User: What surface does this antibody Fv cover on its target, bacterial 6-carboxy-5,6,7,8-tetrahydropterin synthase?
Target: MPKWIVSKSIEIDASHIVEGYNGPCARLHGHRWRIEASIIVEKLNEIGIGIDFSEIKQKLENLNLDHQHLNDIISPATAESLAKYIFDTLKQQGLNVLKVTVWETPNNKIEYSDD
Starting VH and VL: VH: QVQLQESGAELVRPGASVKLSCKASGYTSTVRKINWVKQRPGQGLEWIGNIIMPTDYTNYNQKFKDKATLTVDKSSNTAYIQLSSPTSEDSAVYYCTRKRESVEYWGQGTTLTVSA VL: DIQLTQSPALMSASPGEKVTMTCSASSSIYSVYWYQQKPRSSPKPWIYLTSNLVSGVPARFSGSGSGTSYSLTISSMEAEDAATYYCQQDSIDSTTFGGGTKLELK

A model of the two together, with the target as the first chain:
Amino acid sequence: MPKWIVSKSIEIDASHIVEGYNGPCARLHGHRWRIEASIIVEKLNEIGIGIDFSEIKQKLENLNLDHQHLNDIISPATAESLAKYIFDTLKQQGLNVLKVTVWETPNNKIEYSDD
Amino acid sequence: QVQLQESGAELVRPGASVKLSCKASGYTSTVRKINWVKQRPGQGLEWIGNIIMPTDYTNYNQKFKDKATLTVDKSSNTAYIQLSSPTSEDSAVYYCTRKRESVEYWGQGTTLTVSA
Amino acid sequence: DIQLTQSPALMSASPGEKVTMTCSASSSIYSVYWYQQKPRSSPKPWIYLTSNLVSGVPARFSGSGSGTSYSLTISSMEAEDAATYYCQQDSIDSTTFGGGTKLELK
Repeated sequence: MPKWIVSKSIEIDASHIVEGYNGPCARLHGHRWRIEASIIVEKLNEIGIGIDFSEIKQKLENLNLDHQHLNDIISPATAESLAKYIFDTLKQQGLNVLKVTVWETPNNKIEYSDD
Repeated sequence: QVQLQESGAELVRPGASVKLSCKASGYTSTVRKINWVKQRPGQGLEWIGNIIMPTDYTNYNQKFKDKATLTVDKSSNTAYIQLSSPTSEDSAVYYCTRKRESVEYWGQGTTLTVSA
Repeated sequence: DIQLTQSPALMSASPGEKVTMTCSASSSIYSVYWYQQKPRSSPKPWIYLTSNLVSGVPARFSGSGSGTSYSLTISSMEAEDAATYYCQQDSIDSTTFGGGTKLELK
């Protein structure tokens, strides 16, 4: 069956403490993260659109992750956990999510999918 | 520094639904996640579930999935746990918790007594 | 899901003794949190992210571990340290507590 995959990303600034570090102190640090949702669409509307990019953007922004300390929201506060959290949240909201992609830095990404 | 104000002690009859509250106060940053924890007299700590704001993404310990319902009122910064059809086994102290700067802070606990 | 087993369930220590209690996970985890609870009081955060002392916790306490094995150590027992200690693992969609170690003064 043919289908479309519609992807949209946003960038956020968020801090986290590196978990699993064996020193006496964990160090707080921040990143500019990129988070992307990829949505499966099997039907188009009357004007040929499956899901509007602005709708995906709004759902990502409504996660309110920007300027947050990630350890207060997810645990462990890793790119892997962040991707899973976003995936599960969007799926609970009814989106047919293929995957979520998170870049902790411009060159390092994690993709999460349950398929 | 972080205050979680839980509702007062409750004495209820079996089967009478009960709703406990947990209000975050004295704090400038938004509460993002509230956990609920049960402790029966002389027993250990038992996780019930959590709710993550603002999307209200909710997770339950499977043991409590048919017992507890977690909700939040974002305008008042108050989380709720509703216990359906309470029995004497639901008599316990119920705690809410939240994390700030990686430290998990606990409310004072609400004692629920379900009369026999 | 992850299970945490605390050992021993009950122990005693005299003032000045070194105390070590353990928290074992059924599979590898990234960190643990420790709580101190005295009778008729809510649990208090004690150690976060395995090894970091919460503000106000005496320096005689320490936490360590990785993978499936974690511990809380008191370098020199004091009377005020008698309490029940719980370890906790936290994840995105669940959290797990150990059964607790009750530490008594003797």

Model: It covers a mixed patch of helices and loops. VH lies over Leu63 and Asn64, Asp72 and Ile73, and the helix face from Tyr85 to Gln92. VL covers Ile17 and Glu19, the loop from Ile74 to Thr78, and Lys84. Greasy spots (Leu63, Ile73, Tyr85) alternate with charged ones: Glu19, Asp72 and Asp88 are acidic, Lys84 is basic. Residue numbers simply count along each chain. The structures, and the effect of every sequence change, are inferred from how a structure prediction model rates the interface; nothing is measured, and real binding is unknown.

User: Start with R100H in CDR-H3 of VH. Arg100 comes only loosely near the target's Asp72. What does histidine do?

Model: The swap is predicted to be neutral, so the working design stays as it was. His100 is just as loosely placed near Asp72. A side chain with so little contact probably has little to lose.

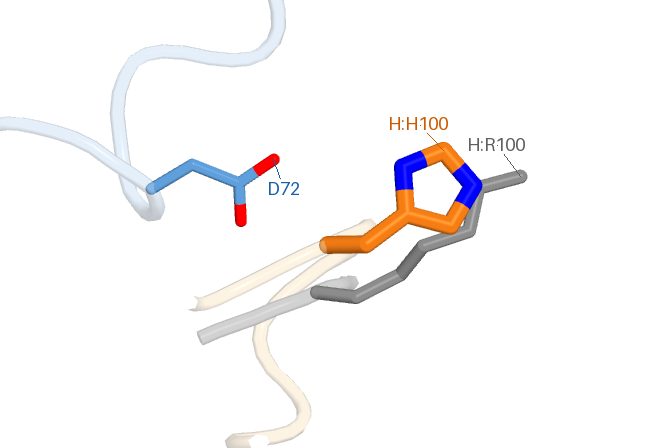
VH R100H near the target's Asp72, with the old side chain in gray, the new one in orange and the target residue in blue. Here and below, any dashes link polar atoms that lie close in one sampled model; the text follows the consensus of the predictions, so the two can differ.

User: Next door, VH Ser102 sits close to the target's Ile17, His69, Asn71 and Asp72 without firm contact. What about S102V?

Model: This one is predicted to be strongly deleterious, and it is dropped. The model no longer finds a dependable placement for the loop. Valine is bulkier than serine and cannot hydrogen-bond through its side chain, which likely suits this tight, polar corner poorly.

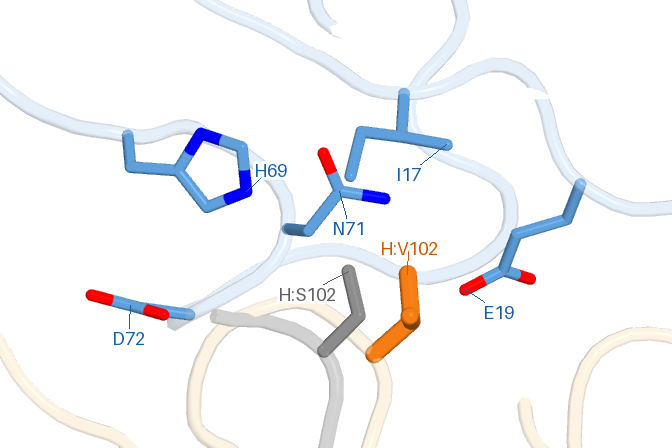
VH S102V, drawn with the target's Ile17, Glu19, His69, Asn71 and Asp72.

User: Now a pair: Y57F in CDR-H2 of VH and D90E in CDR-L3 of VL. Tyr57 packs against the target's Tyr85, Asp88, Thr89 and Gln92; VL Asp90 packs on Ser75 and bonds to it through its backbone.

Model: Together they come out neutral in silico, and neither is kept. Phe57 holds all of tyrosine's packing, so the ring probably matters more than its hydroxyl. Glu90 still packs on Ser75 but loses the backbone hydrogen bond.

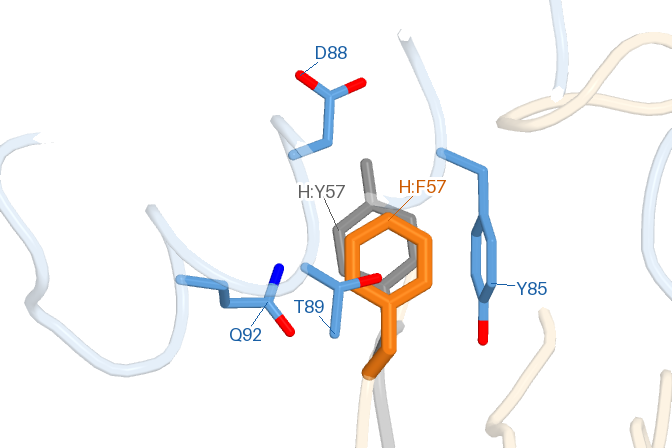
VH Y57F, drawn with the target's Tyr85, Asp88, Thr89 and Gln92.

User: Take four swaps on the starting design: VH K33R, Y57F and R100H, with VL I92F. Lys33 is only loosely near Asp72 and Ile73, while VL Ile92 packs on Ser81, Lys84 and Tyr85 and shares a backbone-to-backbone hydrogen bond with Ser75.

Model: This variant outperforms in silico, and all four swaps carry forward. Arg33 now hydrogen-bonds to the backbone of Ile73. Phe92 keeps the Ser75 bond and packs on Ile74, Lys84 and Tyr85. A broad aromatic ring plausibly suits that partly greasy surface, though the gain can't be assigned to any single swap.

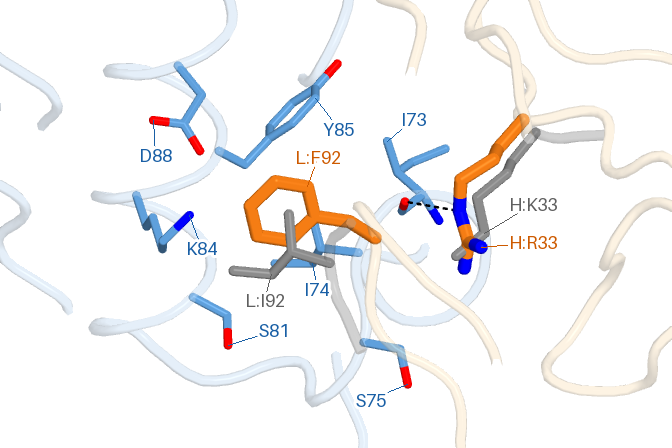
VL I92F and VH K33R, drawn with the target's Ile73, Ile74, Ser75, Ser81, Lys84, Tyr85 and Asp88.

User: On that working design, try VH S29F, T55V and H100A with VL Y33I. Ser29 hydrogen-bonds to Gln68, Thr55 packs on Leu63 and Thr89, and His100 and VL Tyr33 make only slight contact, with Asp72 and Ser75.

Model: The combination is predicted to weaken binding severely, so none of it is kept. No reliable arrangement of the interface survives. One candidate cause is the bulky, greasy Phe29 replacing a small polar residue beside Gln68, but the four swaps can't be separated.

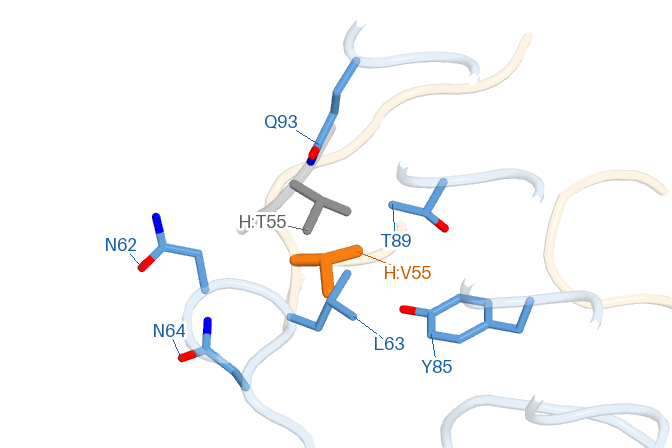
VH T55V, drawn with the target's Asn62, Leu63, Asn64, Tyr85, Thr89 and Gln93.

User: What about R33L with S102T, both in VH? Arg33 bonds to the backbone of Ile73. Ser102 now bonds to His69 through its side chain and to Asp72 through its backbone.

Model: It underperforms in silico by a wide margin, and the working design is unchanged. The model loses confidence in how the two chains meet the target. Leucine can't replace arginine's hydrogen bond, which may contribute; threonine's extra bulk is another suspect.

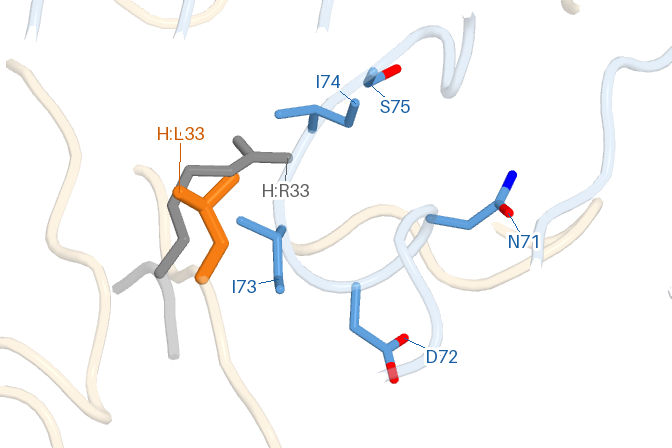
VH R33L, drawn with the target's Asn71, Asp72, Ile73, Ile74 and Ser75.

User: Another four: VH V31Y and S102Y, VL Y30I and S91D. Val31 packs on Asn64, Gln68 and Ile73; Ser102 has the bonds just described; VL Tyr30 packs on Pro76; and VL Ser91 is only loosely near Ser75 and Pro76.

Model: A large loss is predicted, and all four are discarded. None of the new side chains has a trustworthy position. Tyrosine is far larger than serine, so crowding at position 102 is a reasonable suspicion, but this variant alone can't prove it.

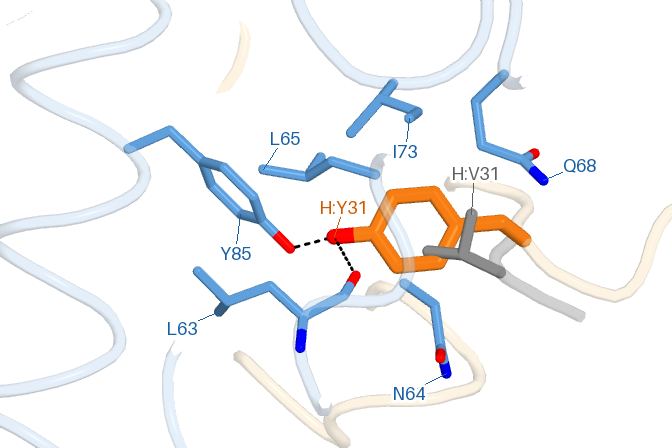
VH V31Y, drawn with the target's Leu63, Asn64, Leu65, Gln68, Ile73 and Tyr85.

User: Does R33S in VH, combined with Y33W in VL, fare differently? Arg33 holds the backbone of Ile73, and VL Tyr33 only grazes Ser75.

Model: The pair is predicted to be strongly deleterious, so Arg33 and Tyr33 remain. The modelled interface can't be trusted. Serine is too short to reach as arginine does, which may explain part of the loss; the larger tryptophan could also contribute.

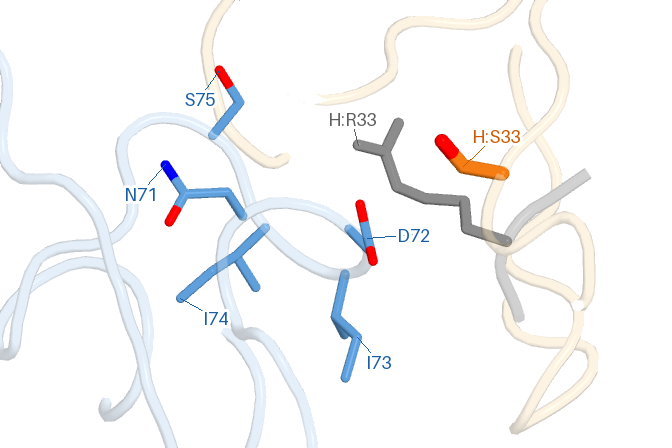
VH R33S, drawn with the target's Asn71, Asp72, Ile73, Ile74 and Ser75.

User: Consider VH T55L and H100Y with VL L49F and D90L. Thr55 packs on Leu63 and Thr89, His100 is loosely near Asp72, VL Leu49 packs on Ile17, and VL Asp90 both packs on and backbone-bonds to Ser75.

Model: Binding is predicted to weaken greatly, and nothing carries over. The model can't settle the interface. Asp90 gives up its charge and polarity beside Ser75, a plausible weakness, but three other swaps share the blame.

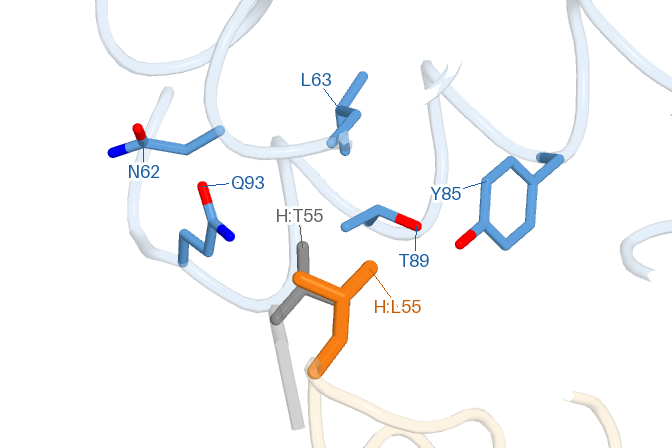
VH T55L, drawn with the target's Asn62, Leu63, Tyr85, Thr89 and Gln93.

User: Now VH S102D with VL Y30G, L49A and D90H. Ser102 bonds to His69 and Asp72, Tyr30 packs on Pro76, Leu49 on Ile17, and Asp90 packs on and backbone-bonds to Ser75.

Model: The variant is predicted to be deleterious, plainly though not drastically, and is set aside. Asp102 keeps both bonds but lies near Glu19 and Asp72, so repulsion between acids is a likely cost. On VL, Gly30 loses Pro76, Ala49 trades Ile17 for Glu19, His90 loses its backbone bond, and Asp93 loses its salt bridge with Lys84. New bonds to Glu19 and Asn71 don't make up for it.

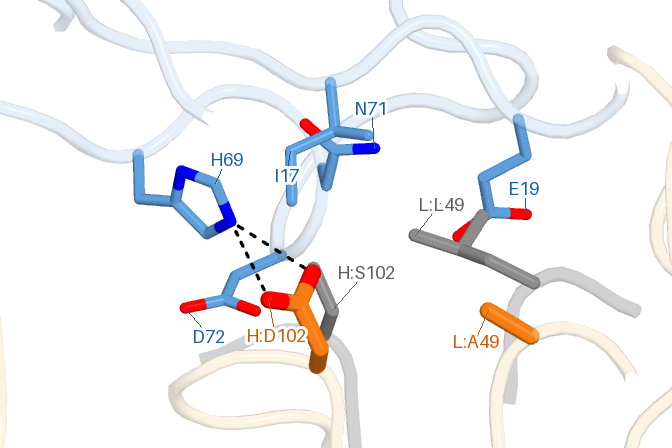
VH S102D and VL L49A, drawn with the target's Ile17, Glu19, His69, Asn71 and Asp72.

User: In VH, what do S29A and P54R do together? Ser29 bonds to Gln68, and Pro54 packs on Asn64.

Model: They are predicted to be strongly deleterious, so both old residues stay. Arg54 actually gains hydrogen bonds to Asn62, side chain and backbone, and still packs on Asn64. But Ala29 can't make serine's bond, and VH Ile52 loses its packing on Tyr85. The long, charged arginine may disturb its neighbors; the contacts don't fully explain so large a drop.

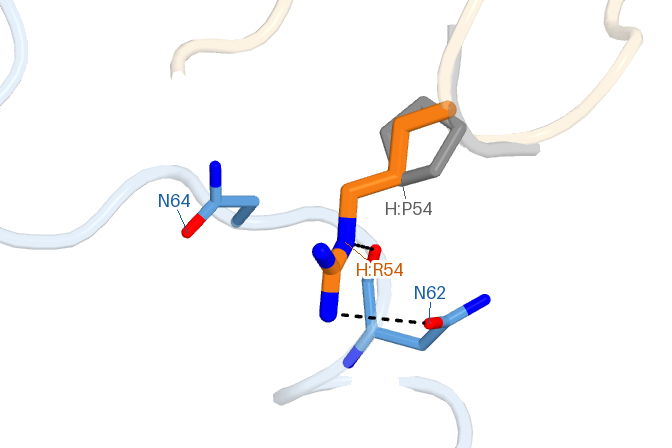
VH P54R, drawn with the target's Asn62 and Asn64.

User: What if S102K in VH joins F92E in VL? Ser102 bonds to His69 and Asp72; Phe92 packs on Ile74, Lys84 and Tyr85 and shares the backbone bond with Ser75.

Model: It falls far behind the working design in silico and is rejected. The predicted contacts dissolve. Glutamate can't supply phenylalanine's greasy ring, a likely problem at 92, while lysine is much bulkier than Ser102. Their shares can't be told apart.

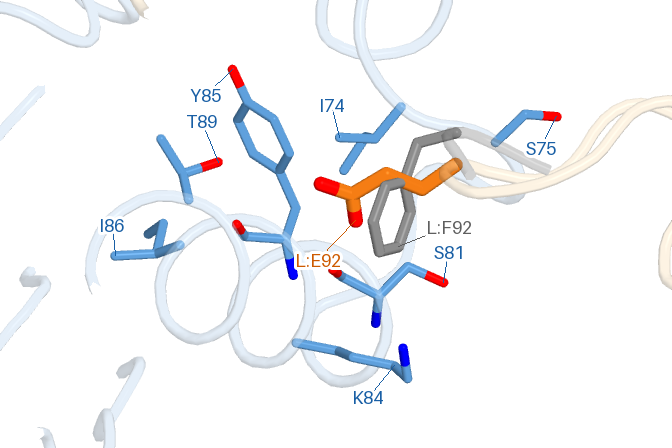
VL F92E laid onto the earlier design's pose, drawn with the target's Ile74, Ser75, Ser81, Lys84, Tyr85, Ile86 and Thr89.

User: Try V31Y again, this time with E101L, both in VH. Val31 packs on Asn64, Gln68 and Ile73, and Glu101 bonds to Asp72 through its backbone.

Model: This pair is predicted to be beneficial, and both swaps join the working design. Tyr31 has no lasting contact of its own, yet neighboring Arg32 gains hydrogen bonds to Gln68 and to the backbone of Leu63 and Asn64. Leu101 keeps the backbone bond while removing a negative charge near Asp72, which may help.

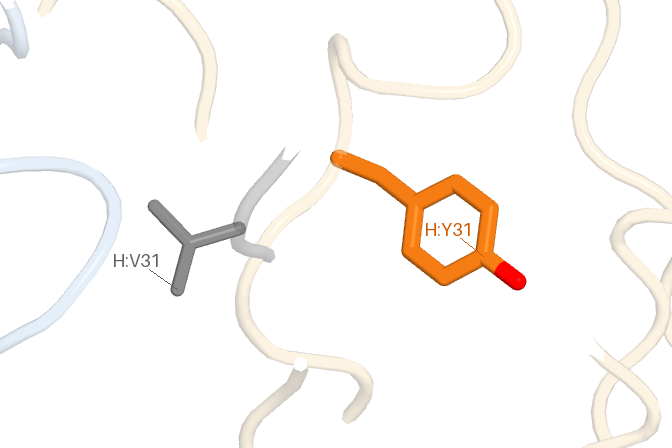
VH V31Y, with the old binder laid onto the new pose and no target residue close enough to be drawn.

User: Now D90E in VL by itself. Asp90 packs on Ser75 and hydrogen-bonds to it through its side chain.

Model: The swap is predicted to strengthen binding, and Glu90 is carried forward. It keeps the packing and side-chain bond and adds a backbone hydrogen bond to Ser75. Glutamate has the same charge with a longer reach, which probably fits better here. With no other change present, the credit is its own.

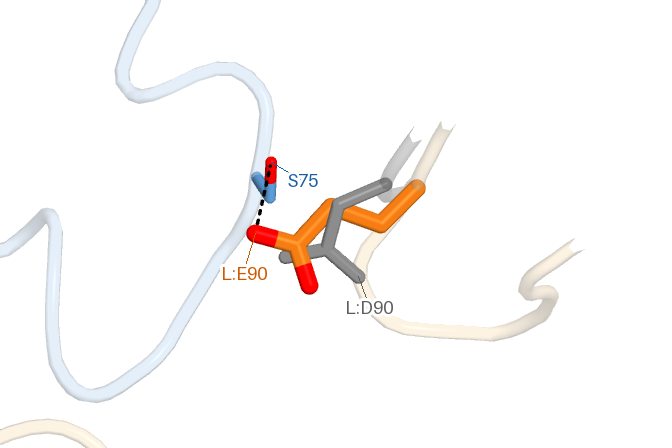
VL D90E, drawn with the target's Ser75.

User: What happens if VH position 31 goes back, as Y31V? Tyr31 has no steady contact with the target.

Model: Reverting is predicted to be deleterious, so Tyr31 stays. Val31 regains its packing on Asn64, Gln68 and Ile73, but Arg32 loses its bonds to Gln68 and to the backbone of Leu63 and Asn64. Tyrosine's benefit is probably indirect, through Arg32.

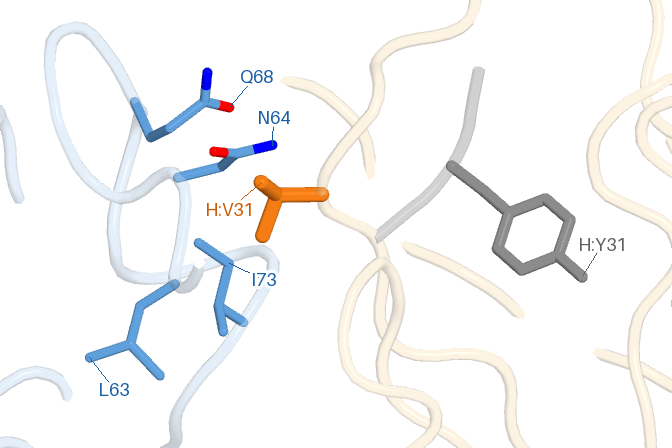
VH Y31V, with the old binder laid onto the new pose, drawn with the target's Leu63, Asn64, Gln68 and Ile73.

User: Consider VH R32Y, I52V and F57Y with VL E90D. Arg32 makes those bonds and packs on Asn64 and Ile73; Ile52 packs on Tyr85; Phe57 on Tyr85, Asp88, Thr89 and Gln92; and Glu90 bonds to Ser75.

Model: A severe loss is predicted, and the working design holds. No believable interface remains. Tyrosine lacks arginine's positive charge and can't replace all its bonds, so R32Y is a natural suspect, though not an isolated one.

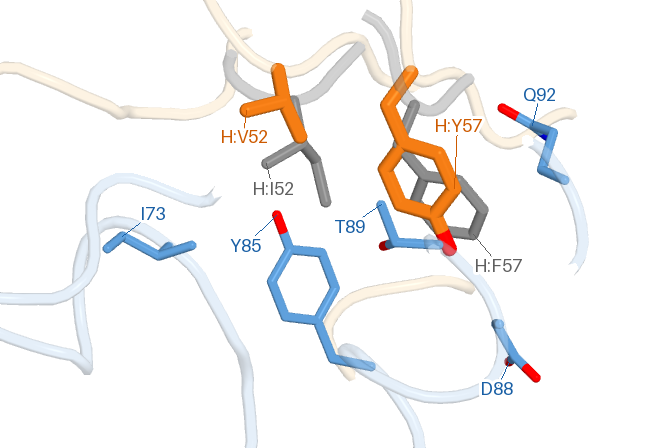
VH F57Y and I52V laid onto the earlier design's pose, drawn with the target's Ile73, Tyr85, Asp88, Thr89 and Gln92.

User: How about L101Y in VH with Y30E in VL? Leu101 packs on His69 and backbone-bonds to Asp72; VL Tyr30 packs on Glu19, Pro76 and Thr78.

Model: Together they are predicted to be strongly deleterious, and neither is adopted. Tyr101 keeps both of leucine's contacts, and Arg33 even gains some with Ile74. Glu30 retains only Pro76; an acid near Glu19 is probably unwelcome. Even so, the contacts leave much of the drop unexplained.

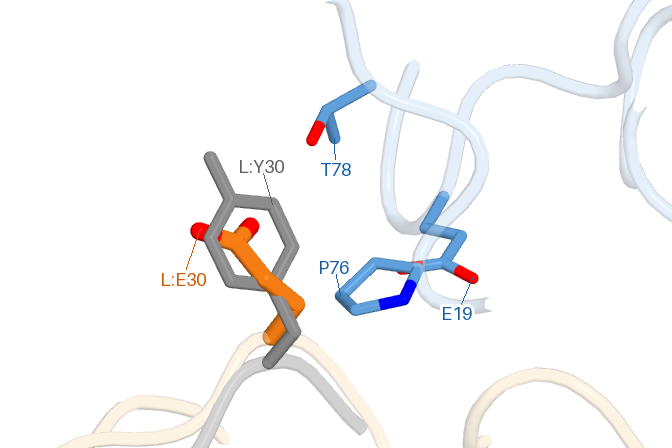
VL Y30E, drawn with the target's Glu19, Pro76 and Thr78.

User: And I52V in VH with Y33E in VL? Ile52 packs on Tyr85, and VL Tyr33 lightly touches Ser75.

Model: It underperforms badly in silico and is not kept. The model finds no stable arrangement. Valine is smaller than isoleucine and may fill the space by Tyr85 less well, but the new charge at VL 33 could matter as much.

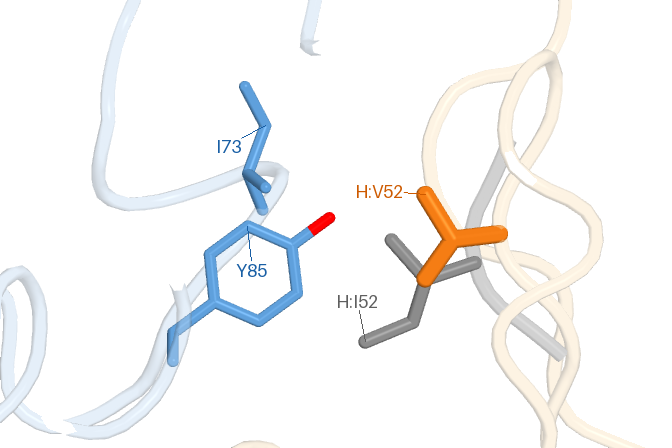
VH I52V, drawn with the target's Ile73 and Tyr85.

User: Where does that leave the working design against the start?

Model: It is the best of all the variants, predicted to be far better than the start. It carries V31Y, K33R, Y57F, R100H and E101L in VH, and D90E and I92F in VL.
Final VH and VL: VH: QVQLQESGAELVRPGASVKLSCKASGYTSTYRRINWVKQRPGQGLEWIGNIIMPTDFTNYNQKFKDKATLTVDKSSNTAYIQLSSPTSEDSAVYYCTRKHLSVEYWGQGTTLTVSA VL: DIQLTQSPALMSASPGEKVTMTCSASSSIYSVYWYQQKPRSSPKPWIYLTSNLVSGVPARFSGSGSGTSYSLTISSMEAEDAATYYCQQESFDSTTFGGGTKLELK

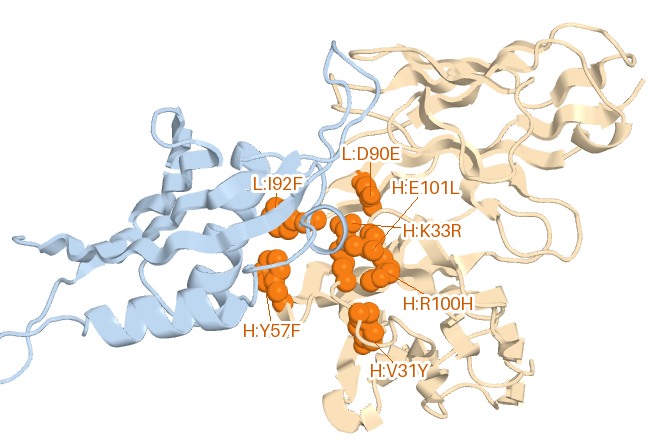
The whole final complex, with the target in pale blue, the binder in pale orange and the side chains that differ from the start as orange spheres.

User: So what does this target want from a binder?

Model: The predictions favor an arginine at VH 32, bonding around Leu63, Asn64 and Gln68, with Tyr31 beside it; the reversion supports that tyrosine directly. Arg33 looks useful by Ile73, since leucine and serine appeared only in failing variants, though always with company. Over Tyr85 and its helix, they favor an aromatic ring at VH 57 and isoleucine at 52, the latter less certainly.

VH 102 seems to want a small serine between His69 and Asp72: valine failed alone, and every larger replacement sat in a losing variant. On VL, the clearest lesson is glutamate at 90 for Ser75. A greasy residue at 92, preferably phenylalanine, suits Ile74 and Tyr85, while Asp93 pairs with Lys84. Tyr30 and Leu49 are best left alone, on weaker evidence.

What to avoid is bulk at VH 102 and, more tentatively, added acids near Glu19 and Asp72. New hydrogen bonds alone are no guarantee, as P54R shows.